# Heavy- and light-chain substitutions in an Fv against a *Desulfobacula phenolica* DNA methylase

The target was a DNA methylase from *Desulfobacula phenolica*, possibly one domain of it. The binder was an antibody Fv, numbered sequentially along each chain rather than by an antibody scheme. No structure or outcome here was measured at the bench; all are model predictions.

Target sequence: MIGMRGKTLKEKYHLYLDDMDKVISECYRILKPERFCTIIIGTNDSQLSKALKIPRNEVSGLNEIIKKIGLSKGFSHVRSLPRQIVGMANTMRQEYIVILQKKNGEK

Starting design: VH: EVQLVESGGGLVQPGGSLRLSCAASGFTSVVGYYHWVRQAPGKGLEWLGEIFALPNSRDYADSVKGRFTISADTSKNTAYLQMNSLRAEDTAVYYCARISFRLDPDDDNYWGQGTLVTVSS VL: DIQMTQSPSSLSASVGDRVTITCRASQDISDYLAWYQQKPGKAPKLLIYSASSLASGVPSRFSGSGSGTDFTLTISSLQPEDFATYYCQQYKSDPYTFGQGTKVEIK

The two are predicted to dock like this:
């Protein structure tokens, strides 16, 4: 993939989010009405703040960004459920289960 | 079709403020880089800064840091350039651009037509 | 900040001439260099990315070469529509600085 070499952490986050935008768009297109798209995603506000050069008090976690992408495609947000990695080692990460729903009989 | 349209340019006195808008349409992704680039009359191009819209990550050129602020409202597909403490040397055509240099620069390199800002006493 | 120096500042040439424009970076930018064409009253148009890759829809008479600090844009046979100002831009690191431009005029 041309242009991937030498990418900063900020650029890697931007690439990831652009890919997720495409994935979520395709999920919306293929889902039947009233069905769910569930996304499990880890997030670290301090790391995001540093990598994206966003002040700590303004940063949104990846879970909130994914939710906003979903809303932009036409999904309704049902819930975001916080969790820790079950039975994991001493280094815990915050995860969220982001639940989106295609409503209103749209194709 | 993809389109970027700048607005908000005009005549302003030194020390004044202006807010420029860059309205995007036809893009399939709400995630992307907006750039502001200016060109003083008869001069070259100067990159001013960028914002990655959603989550609104920002970077600026030193020449405008502290005076200019870039923002975006993804619900309106619009980026903004807030310019404060304007000086005569800020007189230029201001372009917005949507460019993903490191993803696919051939597919995602779009420019608006520019809006003129004149700073004159 | 990475300084980009173009040479020459201007040149005059006839239709059919081979035109060469150079761009020098103040530090190694690998191949993260773009070339743009700008006509009066218009926005810049991408010609070359990644130092040597031709953008879609750009005529094959345009070519780019170089890596590291020294880069060249070549127009193999100048056409009437090629009278414009040309800019290099580095995108290795922000700020993504432009060269000062090279004006190509008809002799």
């Amino acid at each position: 993939m041309i242009g991937m070499r030498g990418k900063t952490l900020k650029e890697k986050y931007h690439l990831y989010l652009d890919d997720m935008d495409k994935v979520i768009s395709e999920c919306y297109r293929i889902l039947k009405p009233e069905r769910f798209c569930t996304i499990i995603i880890g997030t670290n506000d301090s790391q995001l703040s540093k990598a994206l050069k966003i002040p700590r008090n303004e940063v949104s976690g990846l879970n909130e960004i994914i939710k906003k992408i979903g809303l932009s495609k036409g999904f309704s947000h049902v819930r975001s459920l916080p969790r820790q990695i079950v039975g994991m080692a001493n280094t815990m990460r915050q995860e969220y289960i982001v639940i989106l729903q295609k409503k209103n009989g749209e194709k | 079709e993809v389109q970027l349209v700048e607005s908000g340019g005009g005549l302003v006195q030194p020390g004044g403020s202006l807010r420029l808008s860059c309205a995007a349409s036809g893009f399939t992704s709400v995630v992307g880089y907006y750039h502001w680039v200016r060109q003083a009359p008869g001069k070259g191009l100067e990159w001013l800064g960028e914002i990655f819209a959603l989550p609104n990550s920002r970077d600026y050129a030193d020449s405008v840091k502290g005076r200019f602020t870039i923002s975006a409202d993804t619900s309106k597909n619009t980026a903004y350039l807030q310019m404060n403490s304007l000086r005569a040397e800020d007189t230029a055509v201001y372009y917005c651009a949507r460019i993903s240099f490191r993803l696919d620069p051939d597919d995602d390199n779009y420019w608006g037509q520019g809006t003129l800002v004149t700073v004159s006493s | 900040d990475i300084q980009m120096t173009q040479s020459p500042s201007s040149l005059s040439a006839s239709v059919g001439d081979r035109v060469t424009i150079t761009c020098r970076a103040s530090q190694d930018i690998s191949d993260y260099l773009a070339w743009y064409q700008q006509k009066p009253g218009k926005a810049p148009k991408l010609l070359i990315y990644s130092a040597s890759s031709l953008a879609s829809g750009v005529p094959s008479r345009f070519s780019g070469s170089g890596s590291g600090t020294d880069f060249t844009l070549t127009i193999s046979s100048l056409q009437p529509e090629d009278f414009a100002t040309y800019y290099c831009q580095q995108y290795k690191s922000d700020p993504y600085t432009f060269g000062q431009g090279t004006k190509v005029e008809i002799k």

In the modelled starting complex, the heavy chain did nearly all the work, sitting across two target helices (K10 to D21 and I65 to K73) and the nearby K53–I54 loop. In CDR-H1, the T28 backbone hydrogen-bonded to target K73, S29 hydrogen-bonded to target D21, V31 lay against target L17 and I69, and Y33 met target H14. In CDR-H2, E50 and D59 formed salt bridges with target K10, R58 paired with target E58, and F52, L54, P55 and S57 covered largely nonpolar ground. In CDR-H3, R102 paired with target E11 and L103 rested on target L15. Each mutant below was compared with the template, meaning the best design up to that point.

1. The first mutant carried one substitution in CDR-H1, heavy-chain Y33→H. It was predicted to stabilize the complex and became the template. Y33 had both hydrogen-bonded to and stacked against target H14; H33 kept only the packing. Elsewhere, light-chain D94 gained a salt bridge with target K10, while heavy-chain R58 lost its pairing with target E58. The smaller, still aromatic ring may have suited this spot, though the contacts alone do not settle it.

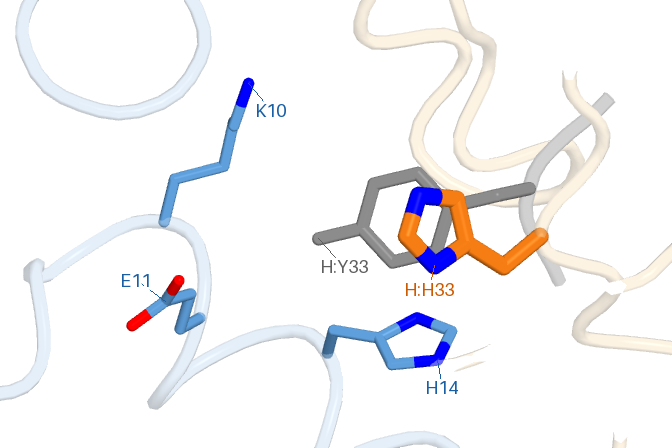
Heavy-chain Y33→H near target K10, E11 and H14, with the old side chain in gray, the new one in orange and target residues in blue. Dashes in these pictures mark polar contacts in a single prediction; the discussion ignores those that don't recur across predictions.

2. The next mutant combined heavy-chain S29→Y, N56→Y and R102→W with light-chain S50→K. Together they were predicted to strongly destabilize the complex, and the template stayed. In the template, S29 hydrogen-bonded to target D18, and R102 formed a salt bridge with D18 while resting on target L15. The mutant could not be placed reliably, so its contacts cannot be read. Three added aromatic side chains may have been too bulky together.

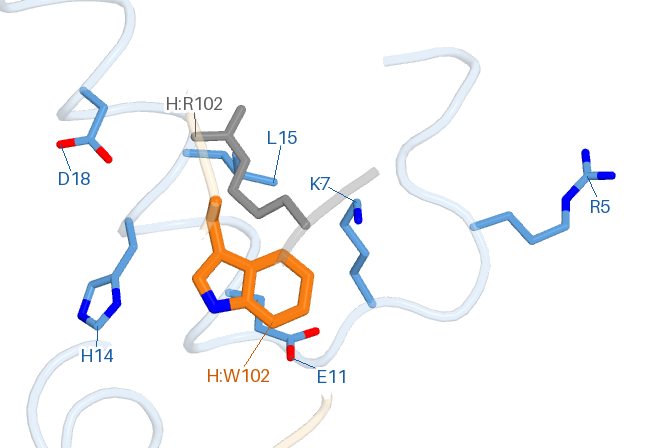
Heavy-chain R102→W, shown with target residues including E11, L15 and D18.

3. Heavy-chain L103→P, in CDR-H3, was tested alone. It was computed to be roughly neutral, so the template was kept. L103 had only grazed target R5, and P103 had no lasting contact. The binder shifted: heavy-chain I99 reached target M1 and I2 and F101 reached L15, but light-chain D94 lost its salt bridge with K10. The new nonpolar contacts may have offset the lost charge pair.

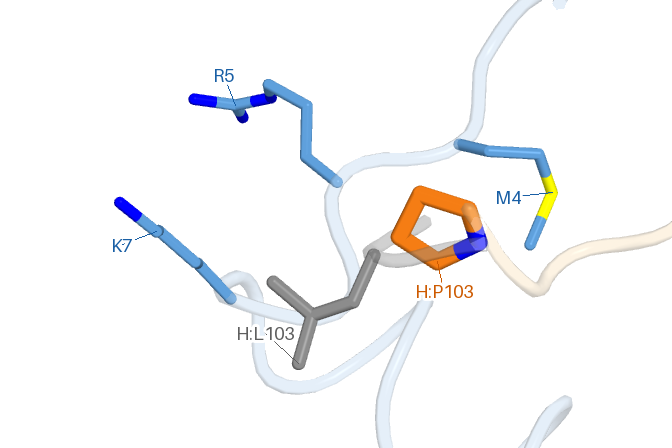
Heavy-chain L103→P, shown with target M4, R5 and K7.

4. Heavy-chain S29→R, in CDR-H1, was another single substitution. It was predicted to be harmless but no improvement, and the template did not change. S29's hydrogen bond to target D18 gave way to a salt bridge from R29, which also lay along target D21 and K22. In the shifted pose, however, heavy-chain E50 lost its salt bridge with target K10. One charge pair was probably traded for another.

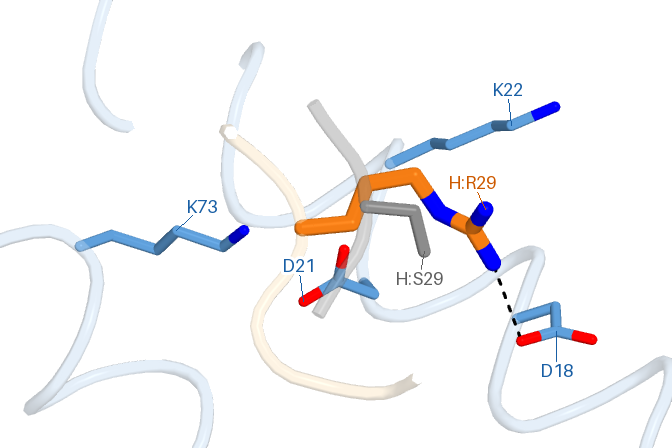
Heavy-chain S29→R, shown with target D18, D21, K22 and K73.

5. This mutant joined heavy-chain T28→P and F52→W to light-chain D31→P and D94→N. The set was computed to be neither favorable nor unfavorable, and the template remained. P28 kept the backbone hydrogen bond to target K73, and W52 still covered target H14, though not K10. Salt bridges from light-chain D94 and heavy-chain E50 to K10, and from D59 to K53, disappeared; heavy-chain S57 gained a hydrogen bond to K10. Keeping an aromatic side chain at position 52 may have helped limit the damage.

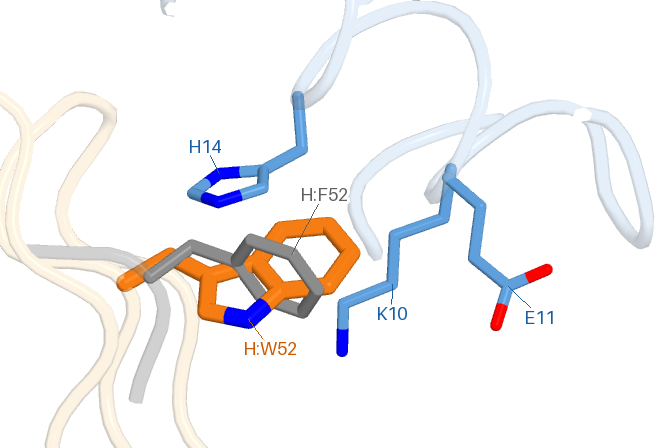
Heavy-chain F52→W, shown with target K10, E11 and H14.

6. Here heavy-chain V31→L, F52→N and S57→E were combined with light-chain D31→Y. The combination was predicted to be very harmful, and the template was retained. V31 had sat among target L17, D18, D21 and I69, F52 had covered K10 and H14, and S57 had hydrogen-bonded to the backbone of L52. No trustworthy placement was obtained for the mutant. Losing the large aromatic surface of F52 is a plausible contributor, but the set does not isolate it.

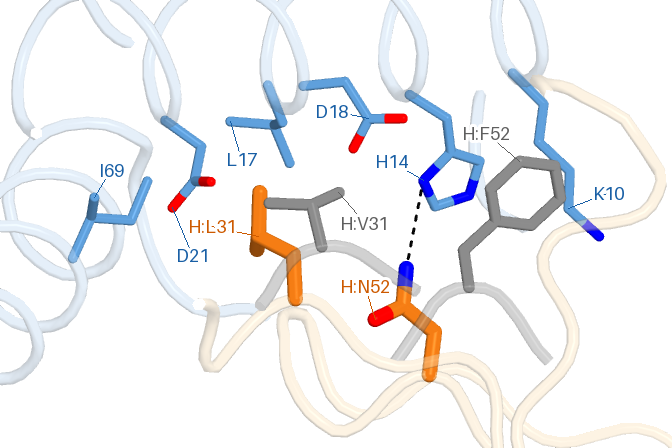
Heavy-chain V31→L and F52→N, shown with target residues including H14, L17, D18 and I69.

7. Heavy-chain S29→Y and L103→M were tested with light-chain D31→F and Y32→F. Their joint effect was predicted to be harmless, with no real gain, so the template stood. Y29 lost the hydrogen bond to target D18 but lay against D21, K22 and S25. M103 touched target G3, and light-chain F32 moved from R5 to G3 and K7. Added surface contact may have compensated for the lost polar one.

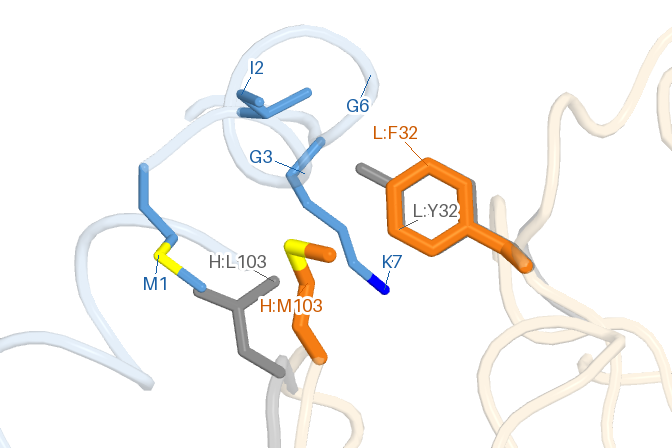
Light-chain Y32→F and heavy-chain L103→M, shown with target residues including G3 and K7, with the old binder laid onto the new pose.

8. Heavy-chain S29→R, V31→Q and D59→T came together with light-chain Y32→S. This mutant was computed to be highly unfavorable, leaving the template as it was. Heavy-chain V31 had rested on target L17 and I69, among others, and D59 had bridged K10 and K53. The mutant's pose was too uncertain to interpret. Polar Q31 may fit poorly beside those nonpolar residues, but the set leaves the cause open.

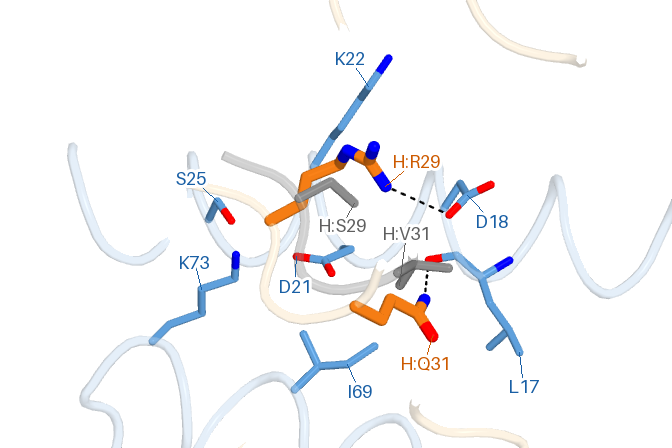
Heavy-chain V31→Q and S29→R, shown with target residues including L17, D18, D21 and I69.

9. Four heavy-chain substitutions, P55→A and D59→Q in CDR-H2 and R102→T and L103→R in CDR-H3, were made together. They were predicted to stabilize the complex, and this mutant became the template. R102 had held the salt bridge with target D18; now R103 held it and also lay against L15, while T102 rested on K10 and H14. Q59 stayed against K53 without a charge pair, and A55 made only light contact. Moving the positive charge to position 103 may have helped, but the four effects cannot be separated.

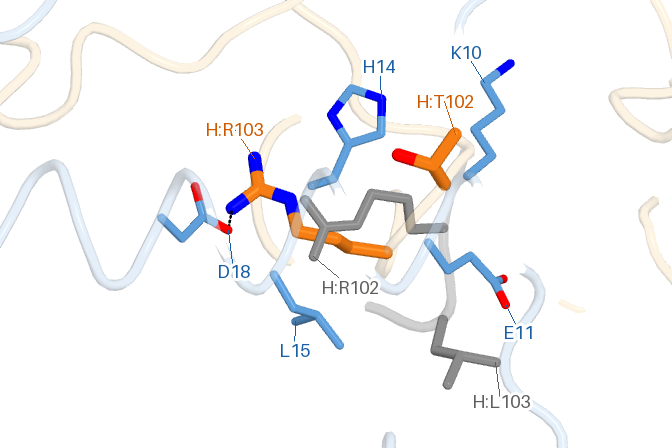
Heavy-chain R102→T and L103→R, shown with target K10, E11, H14, L15 and D18, with the old binder laid onto the new pose.

10. Heavy-chain S29→T, L54→I and S57→V were combined with light-chain Y96→D. As a set they were predicted to strongly destabilize the complex, and the template was unchanged. T29 kept the hydrogen bond to target D21, and I54 still covered I65, K68 and I69. V57, however, lost S57's hydrogen bond to the backbone of L52, as expected of a nonpolar side chain. Light-chain D94 also lost a salt bridge with K53. These losses hardly explain so large a drop.

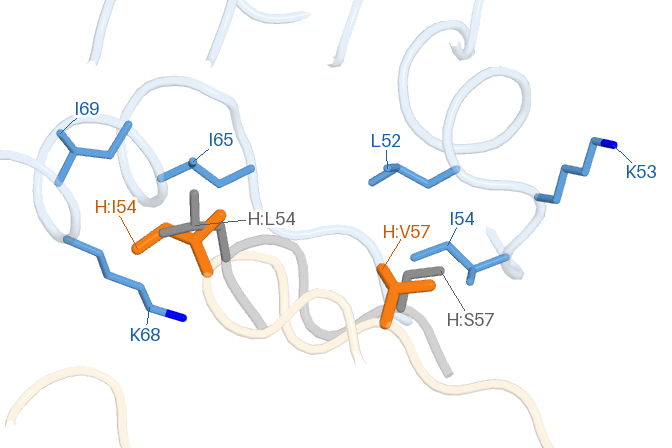
Heavy-chain L54→I and S57→V, shown with target residues including L52, I54, I65 and K68.

11. Heavy-chain V30→I, L54→V and D104→N were joined by light-chain S30→E. The group was computed to be favorable, and the mutant became the template. I30 added target K68 to the I69 and S72 contacts of V30. V54 kept its backbone hydrogen bond to K68 but touched only I65 with its side chain. Neither N104 nor light-chain E30 had a lasting target contact. The slightly larger nonpolar I30 may have contributed, though nothing here isolates it.

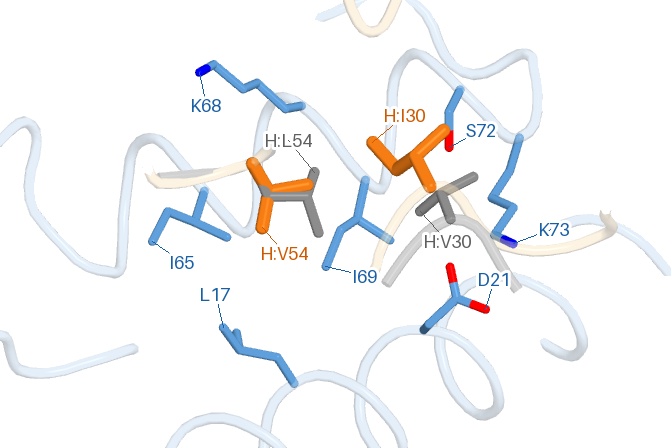
Heavy-chain V30→I and L54→V, shown with target residues including I65, K68, I69 and S72.

12. Heavy-chain F52→L, in CDR-H2, was made alone. It was predicted to destabilize the complex, so the template held. F52 had lain across target H14, L17 and L52; L52 of the heavy chain only skimmed H14 and target L52. A regained salt bridge between heavy-chain E50 and target K10 did not make up for this. The likely reason is the loss of aromatic surface.

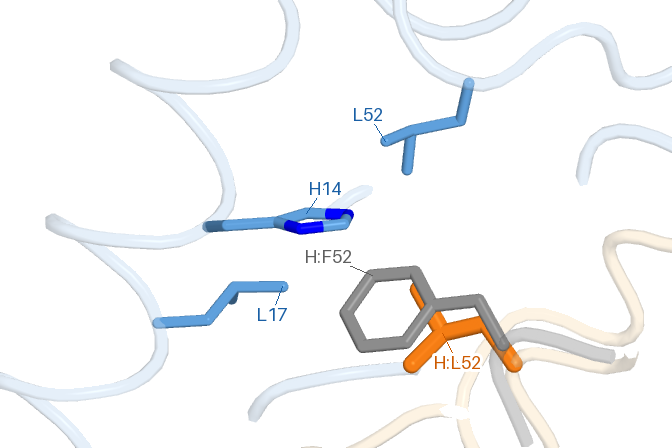
Heavy-chain F52→L, shown with target H14, L17 and L52.

13. Heavy-chain A53→D, also in CDR-H2, was a single substitution. It was computed to be unfavorable, and the template persisted. Both A53 and D53 came only loosely near target K68, with no salt bridge formed. Heavy-chain R58 lost its pairing with target E58, while light-chain Y32 and Y96 gained hydrogen bonds to E11 and K10. The contacts do not clearly explain the result.

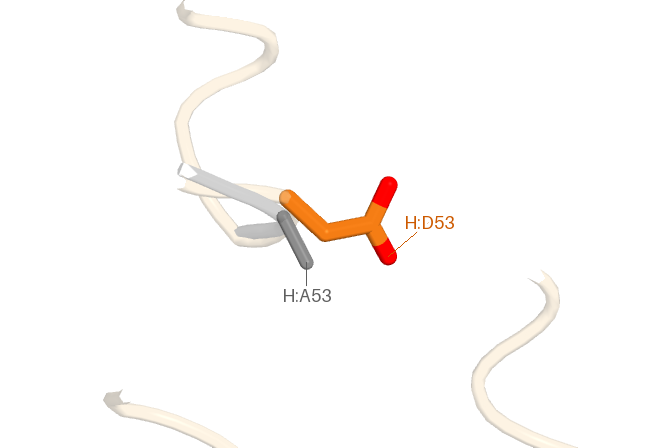
Heavy-chain A53→D, with no target residue close enough to be drawn.

14. Heavy-chain I30→F, F52→M and T102→I accompanied light-chain Y96→F. Together they were predicted to be harmful, and the template was not replaced. F30 kept its surroundings and gained a backbone hydrogen bond to target D21. M52 still met H14 and L17 but lost L52, and I102 exchanged a hydrogen bond to H14 for contact with E11 and L15. Loss of the aromatic ring at position 52 may have mattered here too.

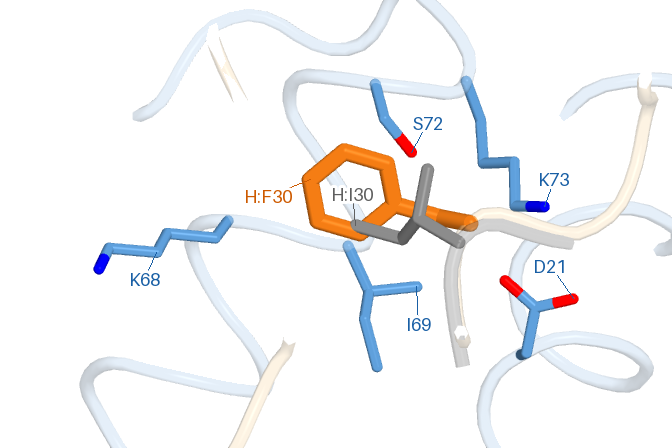
Heavy-chain I30→F, shown with target residues including D21, K68, I69 and S72.

15. Heavy-chain A53→W, V54→K, A55→E and R103→Q were introduced together. The mutant was predicted to be severely destabilized, and the template stayed in place. R103 had formed the salt bridge with target D18, V54 had covered I65, and A55 had sat lightly near L52, I54 and I65. The new contacts could not be modelled with confidence. Uncharged Q103 cannot replace that salt bridge, a possible part of the cause.

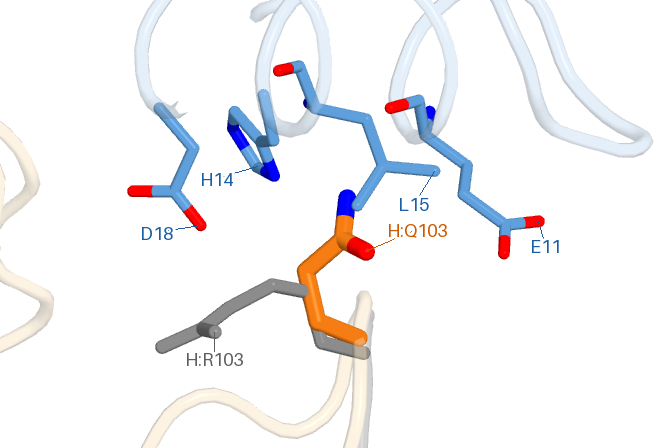
Heavy-chain R103→Q, shown with target E11, H14, L15 and D18, with the mutant laid onto the earlier design's pose.

16. Heavy-chain V54→Y, R58→K, Q59→Y and R103→D formed another set. It was computed to be extremely unfavorable, and the template was kept. R58 had paired with target E58, Q59 had rested on K53, and R103 had paired with D18. The mutant again lacked a dependable pose. D103 would place a negative charge where the template met negative D18, so repulsion is one plausible factor.

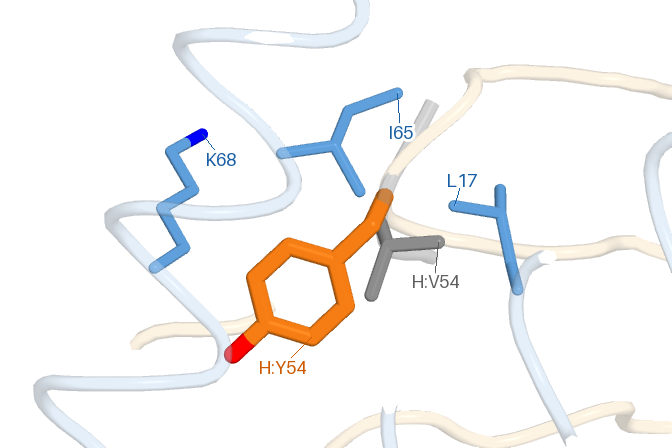
Heavy-chain V54→Y, shown with target L17, I65 and K68.

The best design was the mutant from paragraph 11, predicted to be far better than the starting design. It carried heavy-chain V30→I, Y33→H, L54→V, P55→A, D59→Q, R102→T, L103→R and D104→N, plus light-chain S30→E.

Final design: VH: EVQLVESGGGLVQPGGSLRLSCAASGFTSIVGHYHWVRQAPGKGLEWLGEIFAVANSRQYADSVKGRFTISADTSKNTAYLQMNSLRAEDTAVYYCARISFTRNPDDDNYWGQGTLVTVSS VL: DIQMTQSPSSLSASVGDRVTITCRASQDIEDYLAWYQQKPGKAPKLLIYSASSLASGVPSRFSGSGSGTDFTLTISSLQPEDFATYYCQQYKSDPYTFGQGTKVEIK

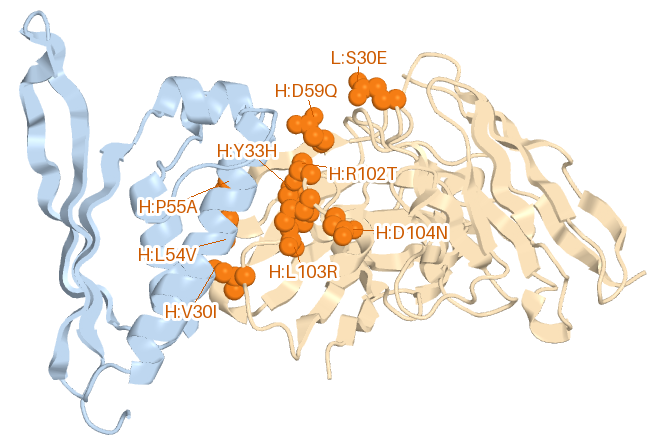
The whole final complex, with the target in pale blue, the binder in pale orange and side chains that differ from the start as orange spheres.

What this target wants from a binder, as far as the predictions go, is a heavy-chain surface that is nonpolar at its center and carries well-placed charge and hydrogen bonds around it. The clearest preference is for an aromatic side chain at heavy-chain position 52, against target H14 and L17: leucine alone was unfavorable, sets with methionine or asparagine also did worse, and a set with tryptophan was neutral. At position 33, histidine was favored over tyrosine. Position 31 seems to want valine, and position 30 a nonpolar side chain such as isoleucine, but those substitutions were tested only in sets.

Near target D18, the predictions favor one positive side chain in CDR-H3, with arginine at 103 and threonine at 102 in the best design. Glutamine or aspartate at 103 appeared only in failing sets. Serine at 57, bonded to the L52 backbone, and arginine at 58, paired with E58, are sensible to keep, though their replacements were never isolated. Position 29 is more tolerant: arginine alone was neutral. Position 53 is best left small, since aspartate alone was unfavorable despite nearby K68. Positions 54 and 55 held valine and alanine in the best design; charged or bulky replacements there occurred only in failing sets, so avoiding them is prudent rather than proven. The light chain contributed little beyond D94, whose salt bridge shifted between K10 and K53 and whose importance remains uncertain.